# What a nanobody needs to hold a GCN5-related N-acetyltransferase

The target is a GCN5-related N-acetyltransferase from Eubacteriales, possibly one domain of the full protein. Enzymes of this family move an acetyl group from acetyl-CoA onto a substrate. The binder is a nanobody of 115 residues, numbered here straight along its chain rather than by an antibody scheme.

No laboratory binding data stand behind this text; the structures and the effects of every swap are computed.

Target sequence: MNIKLVHTISVEDYNDLRSGVGWETLENEQAQRGIENTYYLVAAIKDERTIGLTRVISDGGYIALIADVIVNPDYQGQGIGKMLVEDALTFIETHLGKDELMVMVNLMAAKGKEKFYEKCGLRVRPNNEAGAGMCLYFNKK

Starting nanobody sequence: QVQLQESGGGLVQAGGSLRLSCAVSGIDLSLNAMYWYRQAPGKQRELVAIIFPNDSTFYADSAKGRFTISRDNTKNTVYLQMDNLKPEDTAVYYCNAYYKKKDYWGQGTQVTVSS

Predicted starting complex, target first:
Amino acid sequence: MNIKLVHTISVEDYNDLRSGVGWETLENEQAQRGIENTYYLVAAIKDERTIGLTRVISDGGYIALIADVIVNPDYQGQGIGKMLVEDALTFIETHLGKDELMVMVNLMAAKGKEKFYEKCGLRVRPNNEAGAGMCLYFNKK
Amino acid sequence: QVQLQESGGGLVQAGGSLRLSCAVSGIDLSLNAMYWYRQAPGKQRELVAIIFPNDSTFYADSAKGRFTISRDNTKNTVYLQMDNLKPEDTAVYYCNAYYKKKDYWGQGTQVTVSS
Repeated sequence: MNIKLVHTISVEDYNDLRSGVGWETLENEQAQRGIENTYYLVAAIKDERTIGLTRVISDGGYIALIADVIVNPDYQGQGIGKMLVEDALTFIETHLGKDELMVMVNLMAAKGKEKFYEKCGLRVRPNNEAGAGMCLYFNKK
Repeated sequence: QVQLQESGGGLVQAGGSLRLSCAVSGIDLSLNAMYWYRQAPGKQRELVAIIFPNDSTFYADSAKGRFTISRDNTKNTVYLQMDNLKPEDTAVYYCNAYYKKKDYWGQGTQVTVSS
């Protein structure tokens, strides 16, 4: 498998990955703004095609959100998703958590993926100390 | 100033072994992921292996079971042990880091595997 990692993605490839896992595509300008304002992005490319993605959204302070953990279905089960998430977590720790600074890392797991993220070191909510995650959609289609 | 310097390449018979080294300055290996890539003639550069600070690793399918990435934090050096080498492993091997949002590459070390 001939893979390379890159730190940018086109809107076309981003939407291709999203649609490939059954997610809605985004309007081009909205997607472009999100990509441009991403704190850290890592994508896996095979044979000139983007097959996996992870994004870190942060203002550079103590909070980081991991989003868009996507692996093309044809390439799932090969450790690519875990590798991309570990790469993102490492970047967060190195750049936000340097000098023992506390960093809170959050994500919204897809249904059924909670065990995958627990193996990456994240803790499920709700728990003894924290309530459930909360979300709201505006203009959901 | 970040610098990466590979060494340990050479000519080897199929089935043989080589150990590549990457001396790193300007980046603390105990805190950063480090990557090995390779580029065969006429081909695009491809990922071979990753080592993370917690010693978790990733290997491309072509490397699994034959190659081992490791590091020595006291020498700030990353290694790639390559066993059971095949002619298709012939390539220039590059050490890589992504640090402060910039890619850093060494100059590469040539590995040539004869049949």

In the starting model, the nanobody sits across a helix and neighboring strands of the target. From its first two binding loops, Tyr35 packs on target Leu5 and hydrogen-bonds to target Asp87, Ile50 and Phe58 rest on target Met83, and Phe52 lies against target Glu86 and Asp87. In the third loop, Tyr98 packs among target His7, Tyr40 and Phe91, while Lys101 reaches target Tyr39. Framework residues join in too: Leu47 pairs backbone to backbone with target Ile3, and Tyr37 packs on target Lys4.

Each step below starts from the parent, meaning the best design so far.

## Step 1: phenylalanine 52 to serine

Is the swap of phenylalanine 52 to serine, in the second binding loop, expected to increase the affinity of the binder for the target?

Prediction: No; a large decrease is expected, so the parent is unchanged. In the parent, Phe52 packs on target Glu86 and Asp87. With Ser52 the model gives no trustworthy placement, so no new contacts can be read. A likely reason is that serine is too small to replace the broad ring.

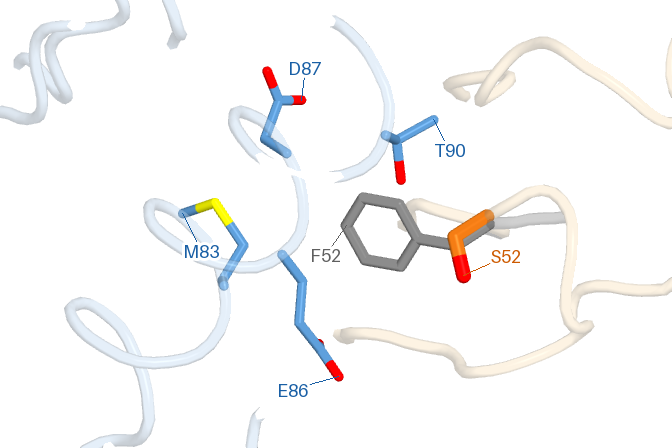
Phenylalanine 52 to serine, laid onto the earlier pose: old side chain gray, new one orange, target Met83, Glu86, Asp87 and Thr90 blue. Here and below, any dashes link polar atoms that lie close in one sampled model; the text follows the consensus of the predictions, so the two can differ.

## Step 2: leucine 31 to arginine

Does the swap of leucine 31 to arginine, in the first binding loop, improve binding, or is it a liability?

Prediction: It is expected to improve binding, and Arg31 joins the parent. Leu31 offers only a backbone hydrogen bond to target Thr94. Arg31 keeps that bond, and its side chain adds hydrogen bonds to the backbone of target Glu93 and Gly97. The gain plausibly comes from a long, polar side chain reaching groups that leucine cannot bond.

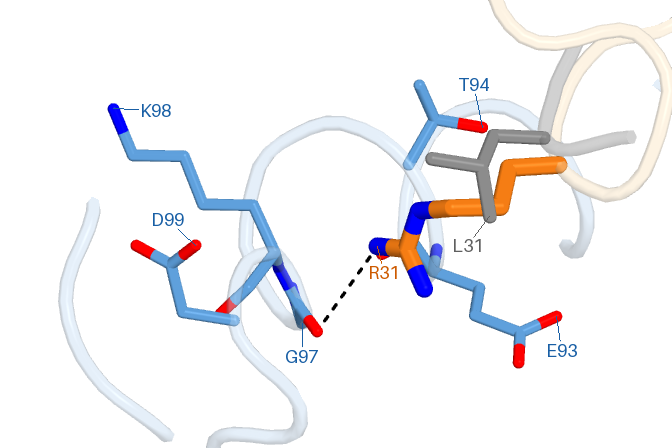
Leucine 31 to arginine, with target Glu93, Thr94, Gly97, Lys98 and Asp99.

## Step 3: tyrosine 35 to alanine, with isoleucine 50 to tryptophan

Are the swaps of tyrosine 35 to alanine and isoleucine 50 to tryptophan, made together, likely to be harmful to binding?

Prediction: Yes, likely harmful, and by a wide margin; neither is kept. Tyr35 packs on target Leu5 and hydrogen-bonds to target Asp87, while Ile50 packs on target Met83. The model cannot place the double variant reliably. Alanine has neither the ring nor the hydroxyl of tyrosine, which may contribute, but the pair cannot be separated.

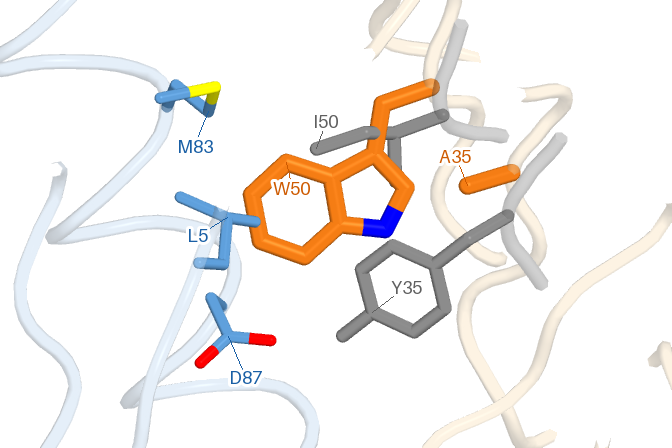
Tyrosine 35 to alanine and isoleucine 50 to tryptophan, with target Leu5, Met83 and Asp87.

## Step 4: tyrosine 98 to leucine

Is the swap of tyrosine 98 to leucine, in the third binding loop, expected to increase the affinity of the binder for the target?

Prediction: No; a large decrease is expected, and Tyr98 stays in the parent. The tyrosine packs on target His7, Tyr40 and Phe91. Leu98 still covers Tyr40 and Phe91 but loses His7, and binder Arg31 drops its hydrogen bond to the backbone of target Glu93. Leucine is greasy but not aromatic, which probably suits this ring-rich pocket less well.

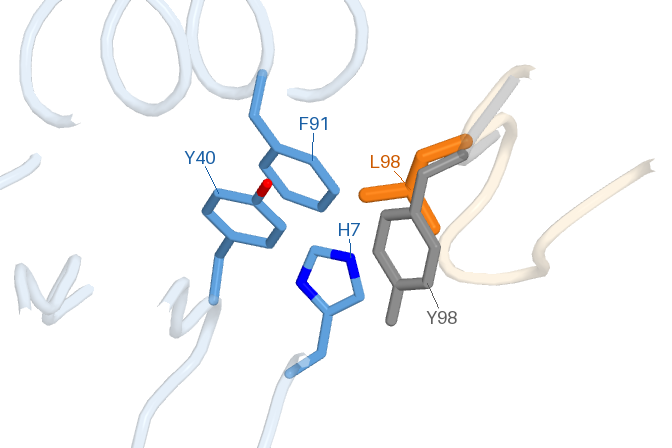
Tyrosine 98 to leucine, with target His7, Tyr40 and Phe91.

## Step 5: phenylalanine 52 to tyrosine

Does the swap of phenylalanine 52 to tyrosine improve binding, or is it a liability?

Prediction: It is expected to be a liability, though not among the most severe, and Phe52 remains. On paper the contacts grow: Tyr52 still packs on target Glu86 and Asp87, adds target Thr90, and its side chain hydrogen-bonds to the backbone of target Met83. The contacts therefore do not explain the decline. A longer contact list is no guarantee of a better design.

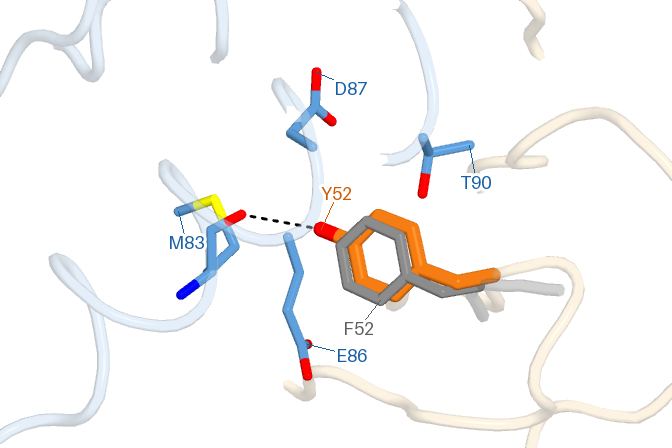
Phenylalanine 52 to tyrosine, with target Met83, Glu86, Asp87 and Thr90.

## Step 6: tyrosine 35 to tryptophan, with tyrosine 98 to phenylalanine

Are the swaps of tyrosine 35 to tryptophan and tyrosine 98 to phenylalanine likely to be harmful to binding?

Prediction: Yes, likely very harmful, and the parent keeps both tyrosines. Tyr35 contacts target Leu5 and Asp87; Tyr98 packs on target His7, Tyr40 and Phe91. The variant has no dependable modelled pose. Both swaps retain an aromatic ring but remove tyrosine's hydroxyl, so that loss may matter. Which position does the damage is unresolved.

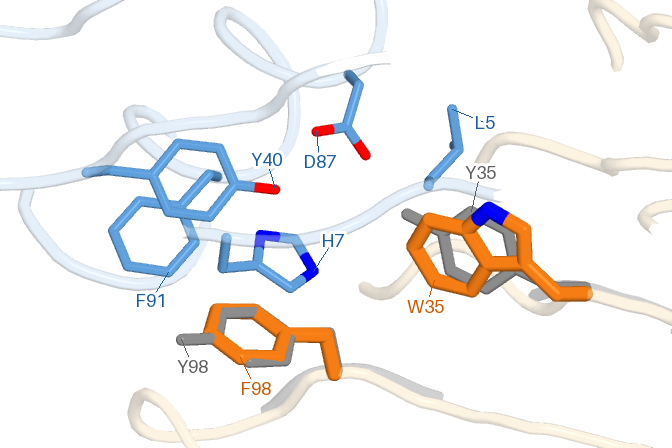
Tyrosine 35 to tryptophan and tyrosine 98 to phenylalanine, with target Leu5, His7, Tyr40, Asp87 and Phe91.

## Step 7: phenylalanine 58 to asparagine

Is the swap of phenylalanine 58 to asparagine, at the far end of the second loop, expected to increase the affinity of the binder for the target?

Prediction: No; a large decrease is expected, and Phe58 stays. In the parent it packs on target Gly79, Ile80 and Met83. Asn58 leaves the model without a pose to rely on. The likely trouble is polarity: asparagine is a poor substitute for a greasy ring beside isoleucine and methionine.

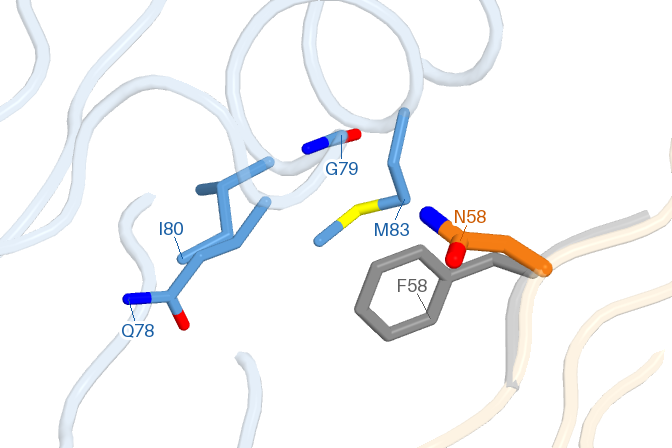
Phenylalanine 58 to asparagine, laid onto the earlier pose, with target Gln78, Gly79, Ile80 and Met83.

## Step 8: alanine 33 to glycine, with tyrosine 99 to glutamate

Do the swaps of alanine 33 to glycine and tyrosine 99 to glutamate improve binding, or are they a liability?

Prediction: Together they are expected to be a liability, of moderate size, and neither is carried forward. Residue 33 only grazes target Thr90, before and after. Tyr99 packs on target Thr94, whereas Glu99 makes only marginal contact with Thr94 and His95. Losing the bulky ring may weaken this edge, though the glycine could also play a part.

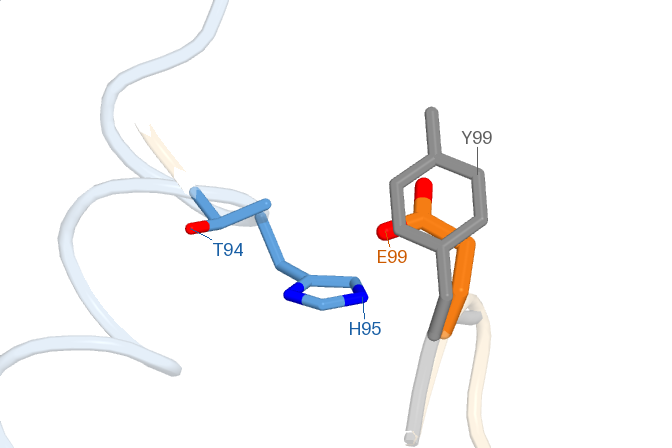
Tyrosine 99 to glutamate, with target Thr94 and His95.

## Step 9: arginine 31 to lysine, with tyrosine 98 to methionine

Are the swaps of arginine 31 to lysine and tyrosine 98 to methionine likely to be harmful to binding?

Prediction: Yes, likely harmful, though less so than the worst swaps above; Arg31 and Tyr98 stay. Lys31 keeps the backbone hydrogen bond to target Thr94 but loses the side-chain bonds to the backbone of target Glu93 and Gly97. Met98 still packs on target His7 and Phe91 but leaves Tyr40. Positive charge alone does not seem to restore arginine's contacts, but the two effects cannot be divided.

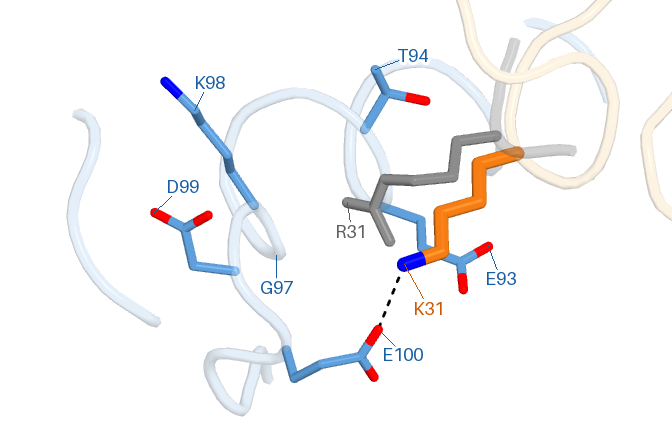
Arginine 31 to lysine, with target Glu93, Thr94, Gly97, Lys98, Asp99 and Glu100.

## Step 10: isoleucine 50 to tryptophan, with aspartate 103 to asparagine

Are the swaps of isoleucine 50 to tryptophan and aspartate 103 to asparagine expected to increase the affinity of the binder for the target?

Prediction: No; a large decrease is expected, and the parent is unaltered. Ile50 packs on target Met83, while Asp103 has only slight contact with target His7. The model finds no secure pose for the variant. Tryptophan is much larger than isoleucine and may not fit, but its partner here removes a charge, so the cause remains open.

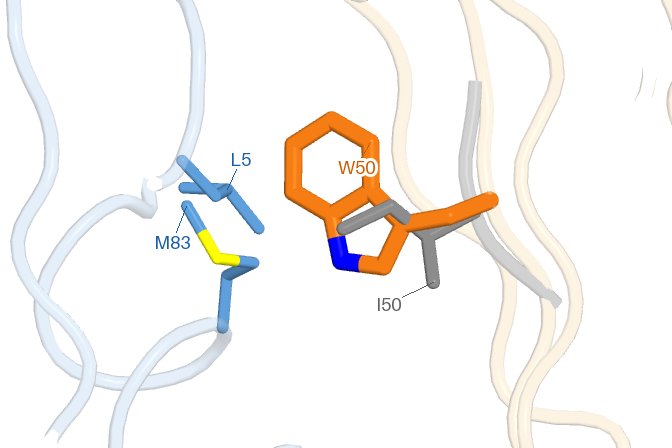
Isoleucine 50 to tryptophan, laid onto the earlier pose, with target Leu5 and Met83.

## Step 11: phenylalanine 58 to isoleucine, with tyrosine 98 to phenylalanine

Do the swaps of phenylalanine 58 to isoleucine and tyrosine 98 to phenylalanine improve binding, or are they a liability?

Prediction: They are expected to be a severe liability, and both original residues stay. Phe58 packs on target Gly79, Ile80 and Met83; Tyr98 packs on target His7, Tyr40 and Phe91. No reliable pose emerges with the swaps. Isoleucine is greasy but lacks a ring, and phenylalanine lacks the hydroxyl; either change, or both, could be responsible.

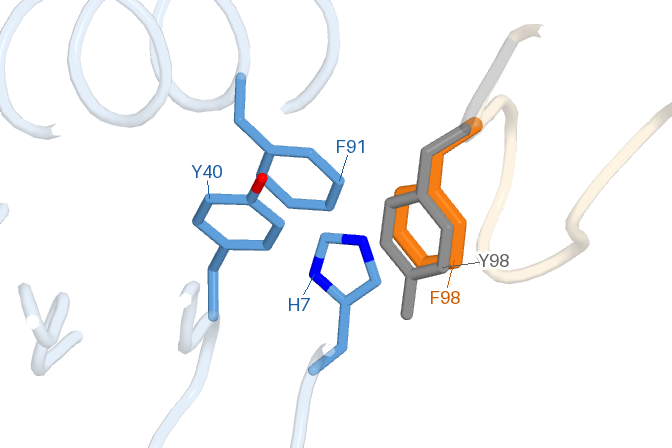
Tyrosine 98 to phenylalanine, laid onto the earlier pose, with target His7, Tyr40 and Phe91.

## Step 12: serine 56 to leucine, with tyrosine 99 to isoleucine

Are the swaps of serine 56 to leucine and tyrosine 99 to isoleucine likely to be harmful to binding?

Prediction: Yes, likely harmful to a large degree, so neither enters the parent. Ser56 hydrogen-bonds to target Lys82 and Glu86; Leu56 merely packs against them. Ile99 trades packing on target Thr94 for a faint touch on His95, and binder Lys101 stops packing on target Tyr39. A greasy side chain cannot hydrogen-bond to those charged residues, a probable part of the cost.

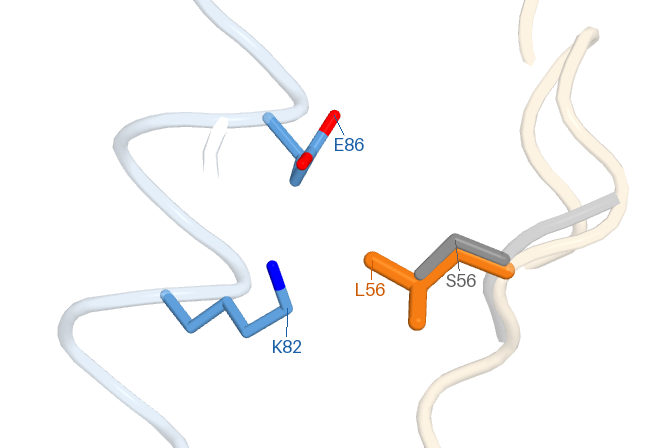
Serine 56 to leucine, with target Lys82 and Glu86.

## Step 13: phenylalanine 52 to proline, with lysine 100 to histidine

Are the swaps of phenylalanine 52 to proline and lysine 100 to histidine expected to increase the affinity of the binder for the target?

Prediction: No; a large decrease is expected, and the parent carries on as before. Phe52 packs on target Glu86 and Asp87, and the backbone of Lys100 hydrogen-bonds to target His95. The variant's placement is too uncertain to interpret. Proline's small, non-aromatic ring is a weak stand-in for phenylalanine, though histidine's share is unknown.

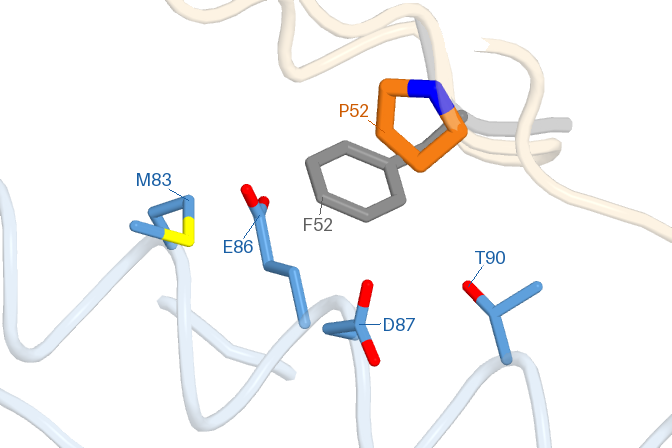
Phenylalanine 52 to proline, laid onto the earlier pose, with target Met83, Glu86, Asp87 and Thr90.

## Step 14: phenylalanine 52 to valine

Does the swap of phenylalanine 52 to valine improve binding, or is it a liability?

Prediction: It is expected to be a serious liability, and Phe52 is retained. Its packing on target Glu86 and Asp87 has no dependable replacement in the model. Valine is greasy, unlike serine, yet it fares badly too. That suggests greasiness alone is not enough here; valine is also smaller and has no ring.

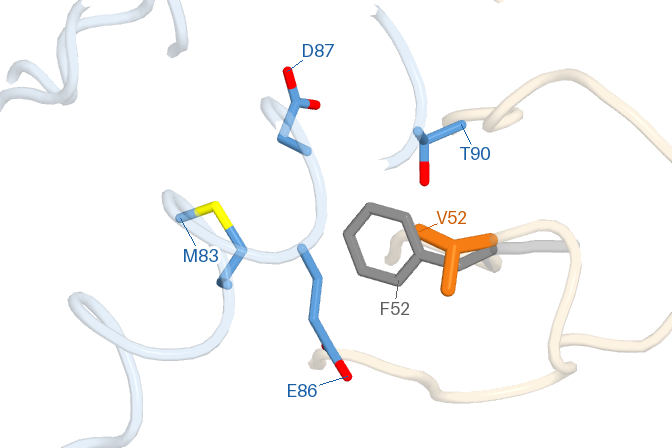
Phenylalanine 52 to valine, laid onto the earlier pose, with target Met83, Glu86, Asp87 and Thr90.

## Step 15: phenylalanine 52 to methionine

Is the swap of phenylalanine 52 to methionine likely to be harmful to binding?

Prediction: Yes, likely harmful, again by a large margin, and the parent keeps Phe52. Here the pose is readable, and Met52 packs on the same target residues, Glu86 and Asp87. The contact list does not account for the drop. Since methionine is long and greasy, the missing aromatic ring is a reasonable suspect.

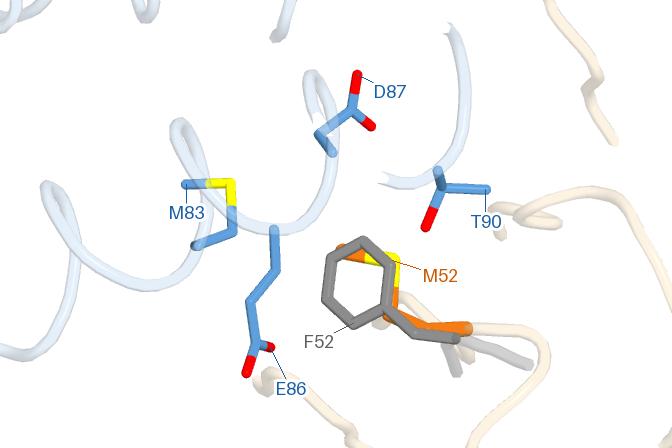
Phenylalanine 52 to methionine, with target Met83, Glu86, Asp87 and Thr90.

## Step 16: leucine 29 to valine, with proline 53 to serine

Are the swaps of leucine 29 to valine and proline 53 to serine expected to increase the affinity of the binder for the target?

Prediction: Yes, an increase is expected, and both Val29 and Ser53 join the parent. Residue 29 has no steady contact with the target before or after. Pro53 packs on target Thr90; Ser53 instead hydrogen-bonds to target Glu93, and neighboring Phe52 now also packs on target Met83. Serine's polar side chain may help beside an acidic residue, but the pair shares the credit.

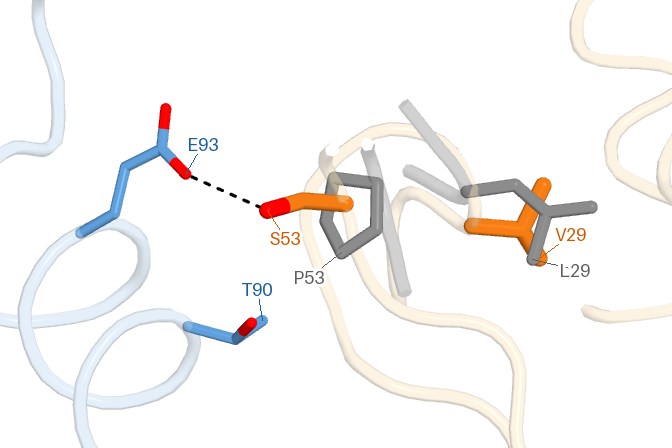
Proline 53 to serine and leucine 29 to valine, with target Thr90 and Glu93.

## Step 17: isoleucine 50 to aspartate, with lysine 101 to tyrosine

Do the swaps of isoleucine 50 to aspartate and lysine 101 to tyrosine improve binding, or are they a liability?

Prediction: They are expected to be a heavy liability, and neither is adopted. Ile50 packs on target Met83; Lys101 packs on target Tyr39 and its side chain hydrogen-bonds to that residue's backbone. The variant yields no pose worth reading. A charged aspartate is a poor match for greasy Met83, but the lysine's loss may matter as well.

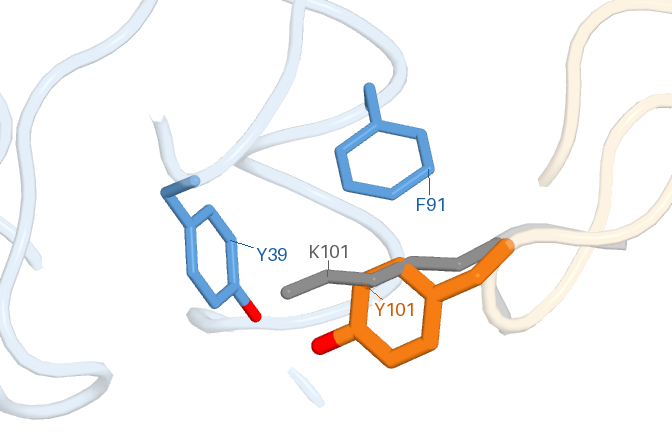
Lysine 101 to tyrosine, laid onto the earlier pose, with target Tyr39 and Phe91.

## The best design and what this target wants

The best design is the parent after step 16. It carries Arg31, Val29 and Ser53, and is predicted to bind better than the starting nanobody.

Final nanobody sequence: QVQLQESGGGLVQAGGSLRLSCAVSGIDVSRNAMYWYRQAPGKQRELVAIIFSNDSTFYADSAKGRFTISRDNTKNTVYLQMDNLKPEDTAVYYCNAYYKKKDYWGQGTQVTVSS

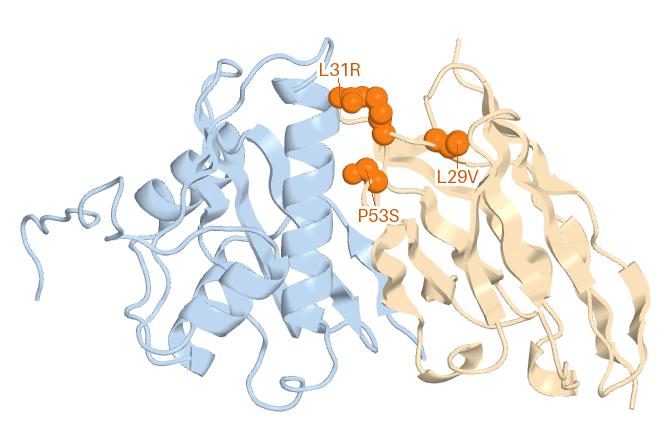
The whole final complex, target pale blue and binder pale orange, with side chains that differ from the start as orange spheres.

The predictions favor a binder with an aromatic face in its second loop. Position 52 is the clearest case: phenylalanine beats serine, valine and methionine by a wide margin, and tyrosine by less. Position 58 also favors phenylalanine; asparagine fails alone, and isoleucine fails in a pair. At position 50, isoleucine against target Met83 is the safe choice, although tryptophan and aspartate were tried only with partners.

In the third loop, Tyr98 suits the pocket of target His7, Tyr40 and Phe91. Leucine is poor there by itself, while phenylalanine and methionine appear only in losing pairs. Tyr35, Tyr99, Lys100 and Lys101 are also best kept, with the same doubt about shared blame.

Along the target's helix, polar side chains earn a place. Arginine at 31 is favored on its own evidence, and lysine looks weaker in a pair. Serine at 53 is favored together with valine at 29, and serine at 56 looks better than leucine. The framework contacts through Tyr37, Gln44, Glu46 and Leu47 were never varied, so keeping them is simply prudent.

What to avoid, then, is trimming or replacing the rings at 52, 58 and 98, putting polar or charged groups against target Met83, and trusting a contact list alone: at position 52, tyrosine gains contacts and methionine keeps them, yet both are predicted to bind less well.